# Mutating a minibinder against a Bacillota dUTP diphosphatase

Target, dUTP diphosphatase from Bacillota: MQQFDDIQKHLEKKSRNLAKYEEMTKKIPLPYKRFDKEIPALFRKDVRNAGFDLFARIPMPMTVEPGQAVFIPLNVATEIPPFAVGLLFQRSSTFSKWKVMLTNSVGVIDSLFCGDHDEWGAEFINVTQETAVINPGDKVCQAVFLPLLPVNPVEVDELGNADRG

Starting binder: MKKDKEPAKIEYKEKDGSYDWIITGWVDGRLQFRKTGFVKNKKEFKKVKKQYKKNKKLMKKYAKKQNKKR

Predicted complex (target, then binder):
Amino acid sequence: MQQFDDIQKHLEKKSRNLAKYEEMTKKIPLPYKRFDKEIPALFRKDVRNAGFDLFARIPMPMTVEPGQAVFIPLNVATEIPPFAVGLLFQRSSTFSKWKVMLTNSVGVIDSLFCGDHDEWGAEFINVTQETAVINPGDKVCQAVFLPLLPVNPVEVDELGNADRG
Amino acid sequence: MKKDKEPAKIEYKEKDGSYDWIITGWVDGRLQFRKTGFVKNKKEFKKVKKQYKKNKKLMKKYAKKQNKKR
Repeated sequence: MQQFDDIQKHLEKKSRNLAKYEEMTKKIPLPYKRFDKEIPALFRKDVRNAGFDLFARIPMPMTVEPGQAVFIPLNVATEIPPFAVGLLFQRSSTFSKWKVMLTNSVGVIDSLFCGDHDEWGAEFINVTQETAVINPGDKVCQAVFLPLLPVNPVEVDELGNADRG
Repeated sequence: MKKDKEPAKIEYKEKDGSYDWIITGWVDGRLQFRKTGFVKNKKEFKKVKKQYKKNKKLMKKYAKKQNKKR
């Protein structure tokens, strides 16, 4: 009985923590717009998903031969709060499905990139020996939004700490 | 200015028989794609020019489709 009650209390705390998190996510709006409304909106099925899917806004299938790169618009412009950053990642399946990878590894979108025509975009390169094809509406990227630590760099001659080595 | 622009553009530099090239497409002034590549000879570059002409035609068709959605 006592051990069972302890387990139930632990599970109830986890449920309250999820509810708190869901309430917090409602308090930080992210204004955004779509350039093509037939392409899916910024969407997460579960608030615990780290990323929002992003889809290729291209006029036709794009072939990417070995060694070629392609820049692909991702259909959204955002107004990120100044205390946050948007990070643009490929999805785990991007290379296996489309044989391409991001040229910059991770895109960094700050709050200054906030105009009506500041569309997010990704550049991919085909590093394989196969022809790659990216189709309109392909789910090629994801966005993750993180808070920024508000730092002001201050140069010093010494840090005054022991080396960790 | 607008009347000087096509819905697509190809740019290239030739050096020692090789070509660095860029193909860019727009609709209503908005970027729709940009492709870049390198080819070692003129024969391969002719294929890139064919791709450019196809992309240009498709950009016109795509622009019509987007106007109907609006």

All structures and outcomes here are computed predictions, not measurements, and real binding may differ.

## Strand 3 and the helix

Q: Trial 1 makes R34S in the binder's strand 3. How does it compare with the starting baseline?

A: It ranks worse and is dropped. Binder R34 pairs its backbone with target F71 and rests against that residue, whereas the mutant cannot be placed reliably. Serine keeps the backbone groups, so the long side chain probably matters.

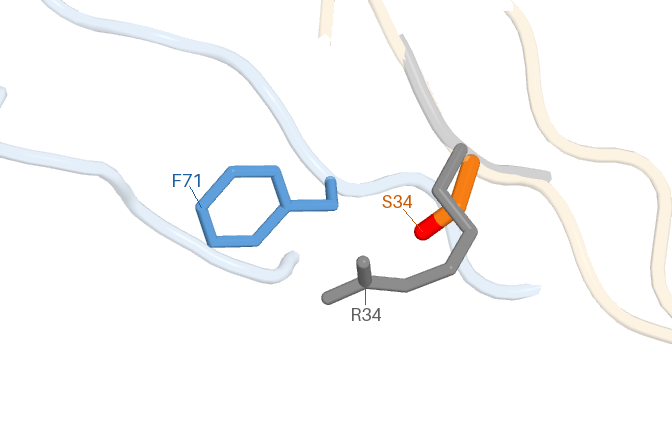
R34S beside target F71, with the old side chain gray, the new one orange and the target blue. Here and below, any dashes link polar atoms that lie close in one sampled model; the discussion ignores those that don't recur across predictions.

Q: What does L31P, on the same strand, do in trial 2?

A: Computed binding is about level, and leucine stays. Binder L31 makes a backbone hydrogen bond to target R57 and touches F71, while proline only grazes R57 and P73. The contacts do not explain why this is tolerated.

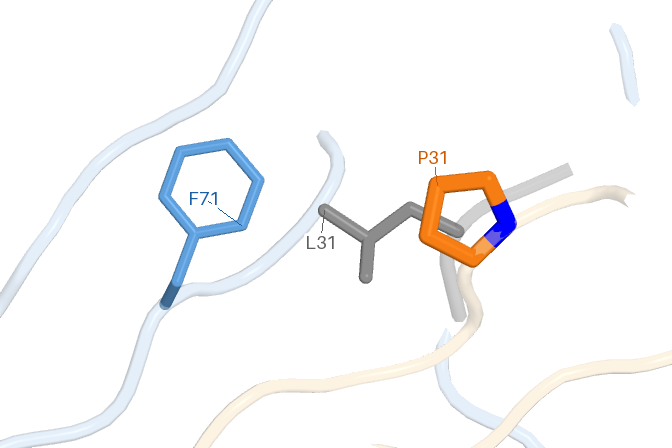
L31P beside target F71.

Q: Trial 3 puts N55Y in the binder's helix. What follows?

A: A predicted gain, and N55Y joins the baseline. Asparagine touches target M60; tyrosine lies against both M60 and M62 and hydrogen-bonds to T63. Binder Q51 also gains a hydrogen bond to T63. A ring tipped with a hydroxyl plausibly suits methionines next to a polar residue.

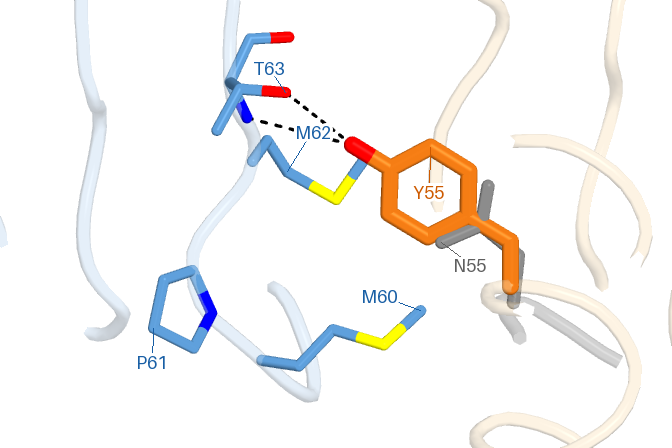
N55Y with target M60, P61, M62 and T63.

Q: How does F33Y, in strand 3, fare in trial 4?

A: It ranks far worse and is discarded. Binder F33 sits against target M60 and M62, and with tyrosine the model finds no dependable arrangement. The added hydroxyl may be costly to bury among nonpolar side chains.

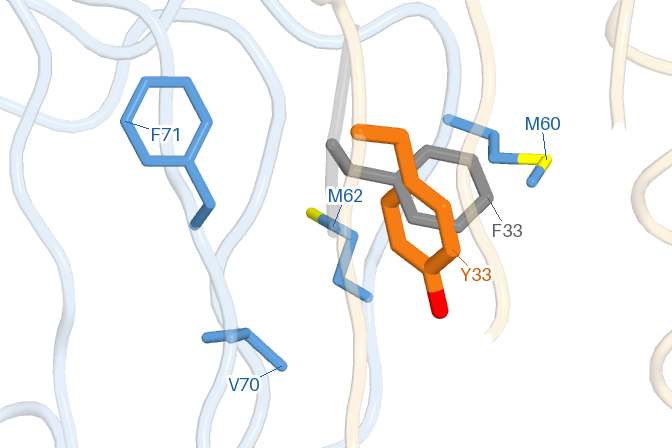
F33Y with target M60, M62, V70 and F71.

Q: And F33I, in trial 5?

A: Predicted affinity decreases, so F33 remains. The mutant's placement is uncertain, but a shorter, branched side chain may fail to reach across the target methionines as the ring does.

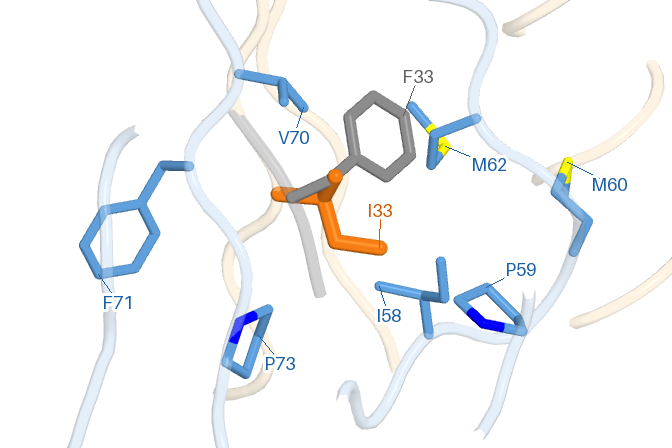
F33I amid target residues including P59, M60 and M62.

## Strands 2 and 3 and their helical flank

Q: Trial 6 combines W21S/R30L/F33W/M59R across both strands and the helix. What happens?

A: The predicted loss is large, and none is kept. In the baseline, binder W21 touches target Q68, R30 meets F35 and hydrogen-bonds to H117, F33 covers M60 and M62, and M59 meets P59 and M60. The mutant has no trustworthy binding geometry, and no single mutation can be blamed.

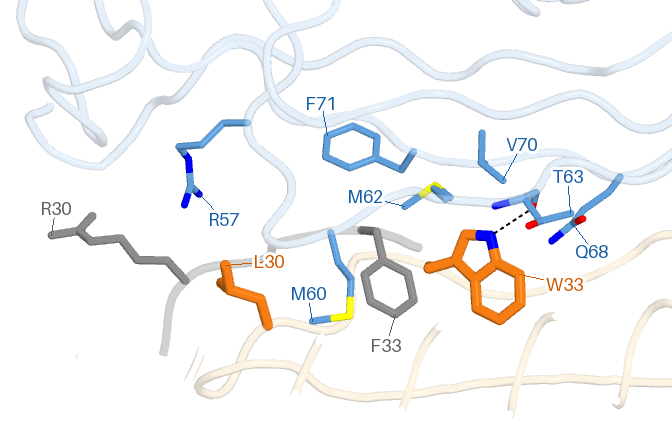
F33W and R30L with target residues including R57, M60 and M62.

Q: What comes of K35Q, in strand 3, in trial 7?

A: Computed binding goes up, and K35Q is carried forward. Like lysine, glutamine hydrogen-bonds to target Q68 and the T63 backbone and leans on V70, while binder Q51 loses a hydrogen bond to T63. These contacts do not explain the gain, though removing a charge beside nonpolar V70 might help.

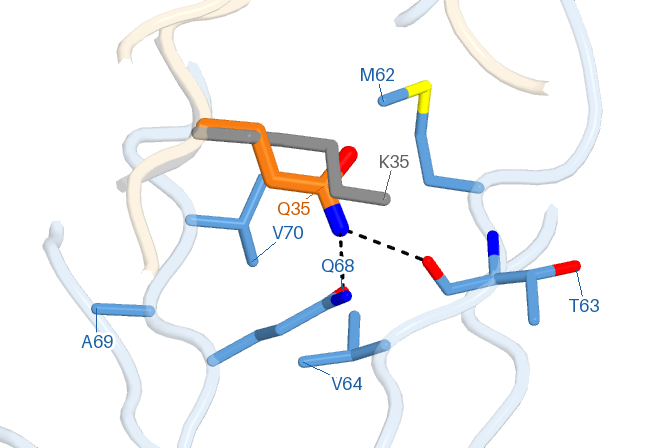
K35Q with target residues including T63, Q68 and V70.

Q: Trial 8 changes the next residue, with T36S. How does it rank?

A: Better, so T36S enters the baseline. Both residues pair with target A69 through the backbone. Elsewhere, binder R30 settles against target R57 and leaves H117. How losing a methyl group helps is unclear.

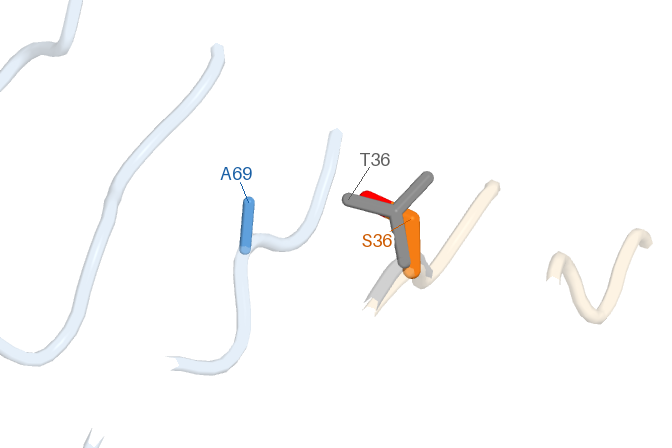
T36S beside target A69.

Q: What is the effect of W21S/R30Y/R34E/Y55I in trial 9?

A: Predicted affinity decreases sharply, and the baseline stands. The set replaces binder residues that touch target Q68 (W21), F35 and R57 (R30), F71 (R34), and M60, M62 and T63 (Y55). No reliable complex emerges, perhaps because so much of the interface changes together.

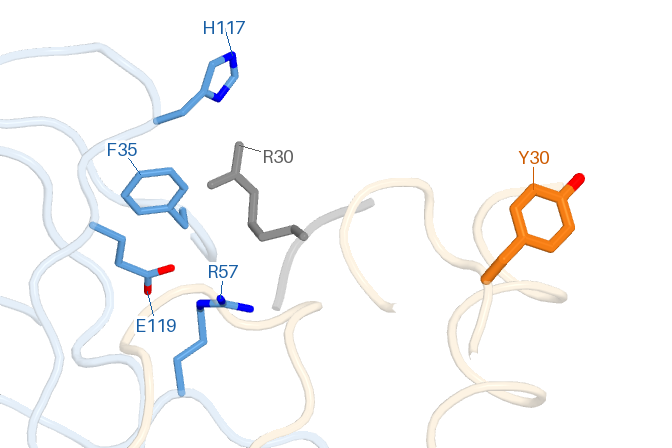
R30Y, with the variant laid onto the earlier design's pose, near target F35, R57, H117 and E119.

## Along strand 3

Q: Trial 10 makes R30A alone. What results?

A: The mutant is predicted to bind worse and is set aside. Binder R30 lies against target F35 and R57, while alanine holds no lasting contact. Hydrogen bonds from the binder's L31 backbone to R57 and from its Q51 to the T63 backbone also vanish, suggesting a wider loosening.

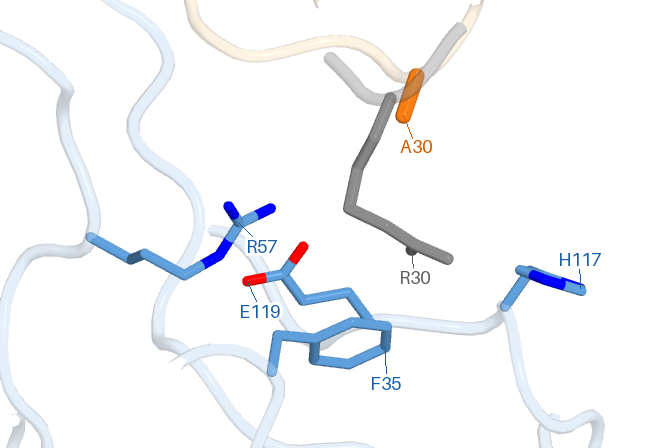
R30A with target F35, R57, H117 and E119.

Q: What about R30Y alone, in trial 11?

A: Computed binding goes down, and R30 stays. Tyrosine touches and hydrogen-bonds to target H117 instead of meeting F35 and R57. The new contacts apparently do not repay the old ones.

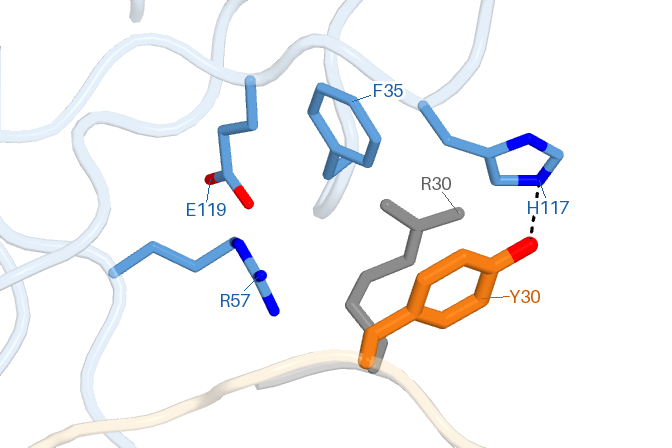
R30Y with target F35, R57, H117 and E119.

Q: How does R30E/Q35N/S36R/Y62S do in trial 12?

A: It ranks far worse and is dropped. The baseline has binder R30 on target F35 and R57, Q35 on T63, Q68 and V70, S36 paired with A69, and helix residue Y62 on P59. The model cannot settle where the mutant sits, and the mutations' effects cannot be separated.

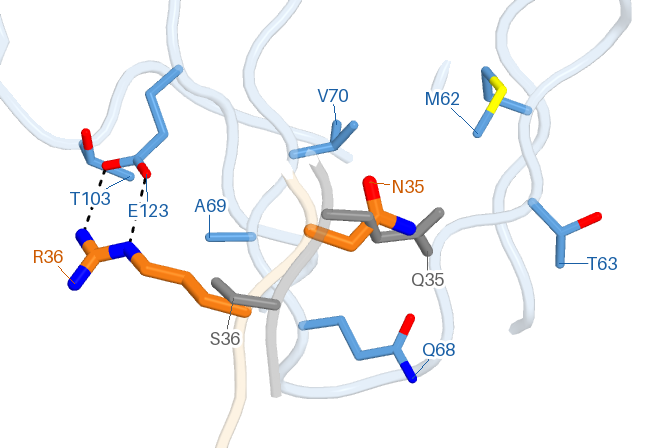
Q35N and S36R with target residues including T63, Q68, A69 and V70.

Q: Trial 13 makes F33M. What is the outcome?

A: A large predicted loss, so F33 is retained. Phenylalanine now spans target P59, M60 and M62, but methionine reaches only M62. Binder R30 shifts from target R57 to H117, and binder L31 and Q51 lose their hydrogen bonds to R57 and T63. A flexible chain seems a poor substitute for a broad ring.

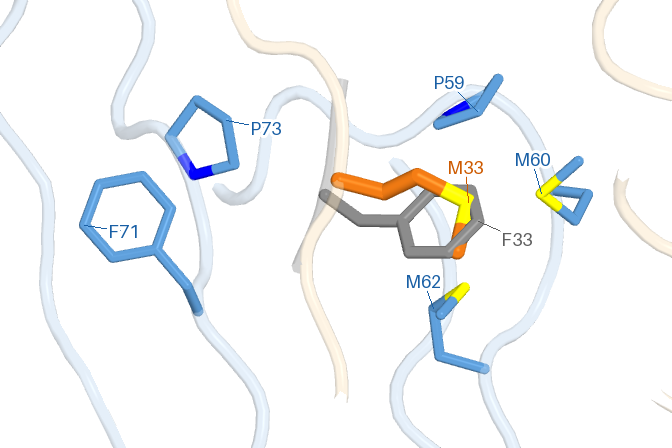
F33M with target P59, M60, M62, F71 and P73.

Q: Trial 14 repeats F33Y on the present baseline. How does it compare?

A: Again it is predicted to bind far worse and is not kept. The ring's contacts with target P59, M60 and M62 give way to an uncertain placement, consistent with a hydroxyl being unwelcome here.

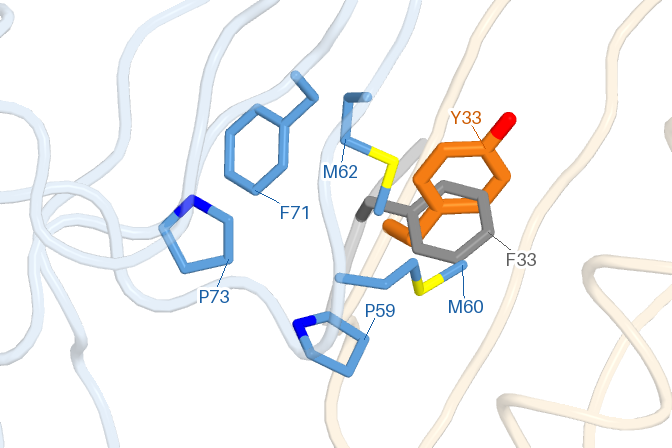
F33Y with target P59, M60, M62, F71 and P73.

Q: What does R30V/F33W/Q35L/N67D do in trial 15?

A: Predicted affinity increases, and all four enter the baseline. Binder W33 meets target P59 and M62 but, unlike F33, not M60. L35 gives up glutamine's hydrogen bonds, keeps target V70 and adds M62. V30 loses target F35 and only brushes R57, and helix position 67 makes no stable contact either way. Binder M59 also leaves target P59, and binder K69 loses its salt bridge to E38.

Nonpolar contact around target M62 may outweigh these losses, but no mutation is isolated. F33W also belongs to the losing set of trial 6, so its own effect is unknown.

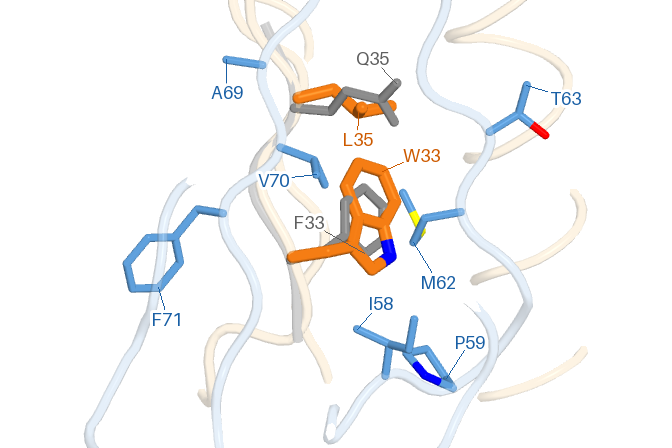
Q35L and F33W with target residues including P59, M62 and V70.

## Strand 2 and the helix tip

Q: Trial 16 makes T24S in strand 2. What changes?

A: The ranking is about the same, and T24 stays. Neither side chain holds a contact with the target, which probably makes the methyl group unimportant for binding.

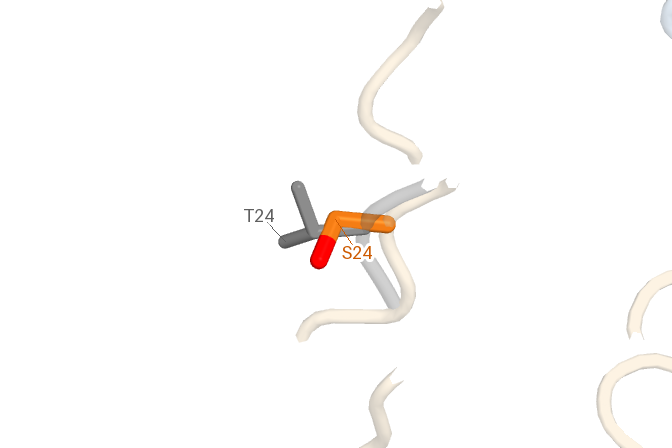
T24S, with no target residue near enough to draw.

Q: And D20N, on that strand, in trial 17?

A: Predicted affinity is essentially unchanged, so D20 remains. With or without its charge, this position does not consistently touch the target.

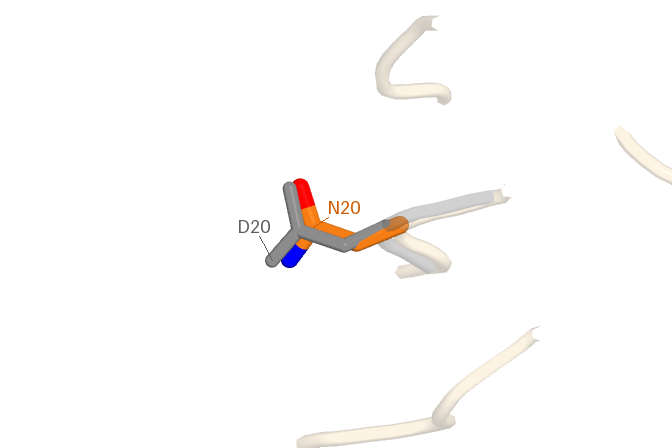
D20N, with no target residue near enough to draw.

Q: How does K68A, in the helix, fare in trial 18?

A: Computed binding holds roughly steady, and K68 is kept. Neither lysine nor alanine engages the target in a lasting way, so there is seemingly little to lose.

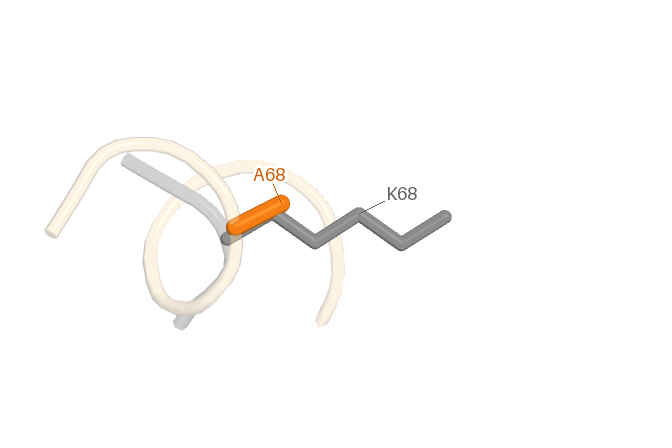
K68A, with no target residue near enough to draw.

## The whole interface

The best design carries R30V/F33W/Q35L/T36S/N55Y/N67D, counting position 35 from its intermediate glutamine (K35L relative to the start). It ranks far better than the starting binder, and its interface is confidently predicted.

Final binder: MKKDKEPAKIEYKEKDGSYDWIITGWVDGVLQWRLSGFVKNKKEFKKVKKQYKKYKKLMKKYAKKQDKKR

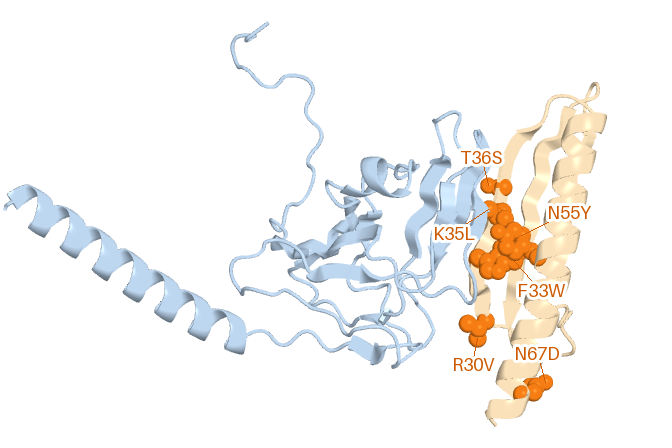
The final complex, with the target pale blue, the binder pale orange and side chains that differ from the start as orange spheres.

The predictions favor a binder strand that pairs with the target's strand, joining binder positions 34 and 36 to the backbones of F71 and A69. Arginine ranks above serine at 34, and serine above threonine at 36. Binder L31 and Q32 add hydrogen bonds to target R57, and W21 touches Q68, though proline is tolerated at 31 and the other two are never tested alone.

They also favor covering the target's nonpolar P59, M60, M62 and V70. Binder position 33 does best with an aromatic ring lacking a hydroxyl: phenylalanine, or tryptophan alongside the other mutations of trial 15. Position 35 does well uncharged, as glutamine or, in that same set, leucine. Tyrosine at 55 spans both methionines and hydrogen-bonds to T63, while binder L58, M59 and Y62 complete the cover over M60 and P59.

The predictions argue against tyrosine, isoleucine or methionine at binder position 33, serine at 34, and alanine or tyrosine in place of R30. The single mutations at 20, 24 and 68, which lack stable target contacts, bring no clear predicted gain.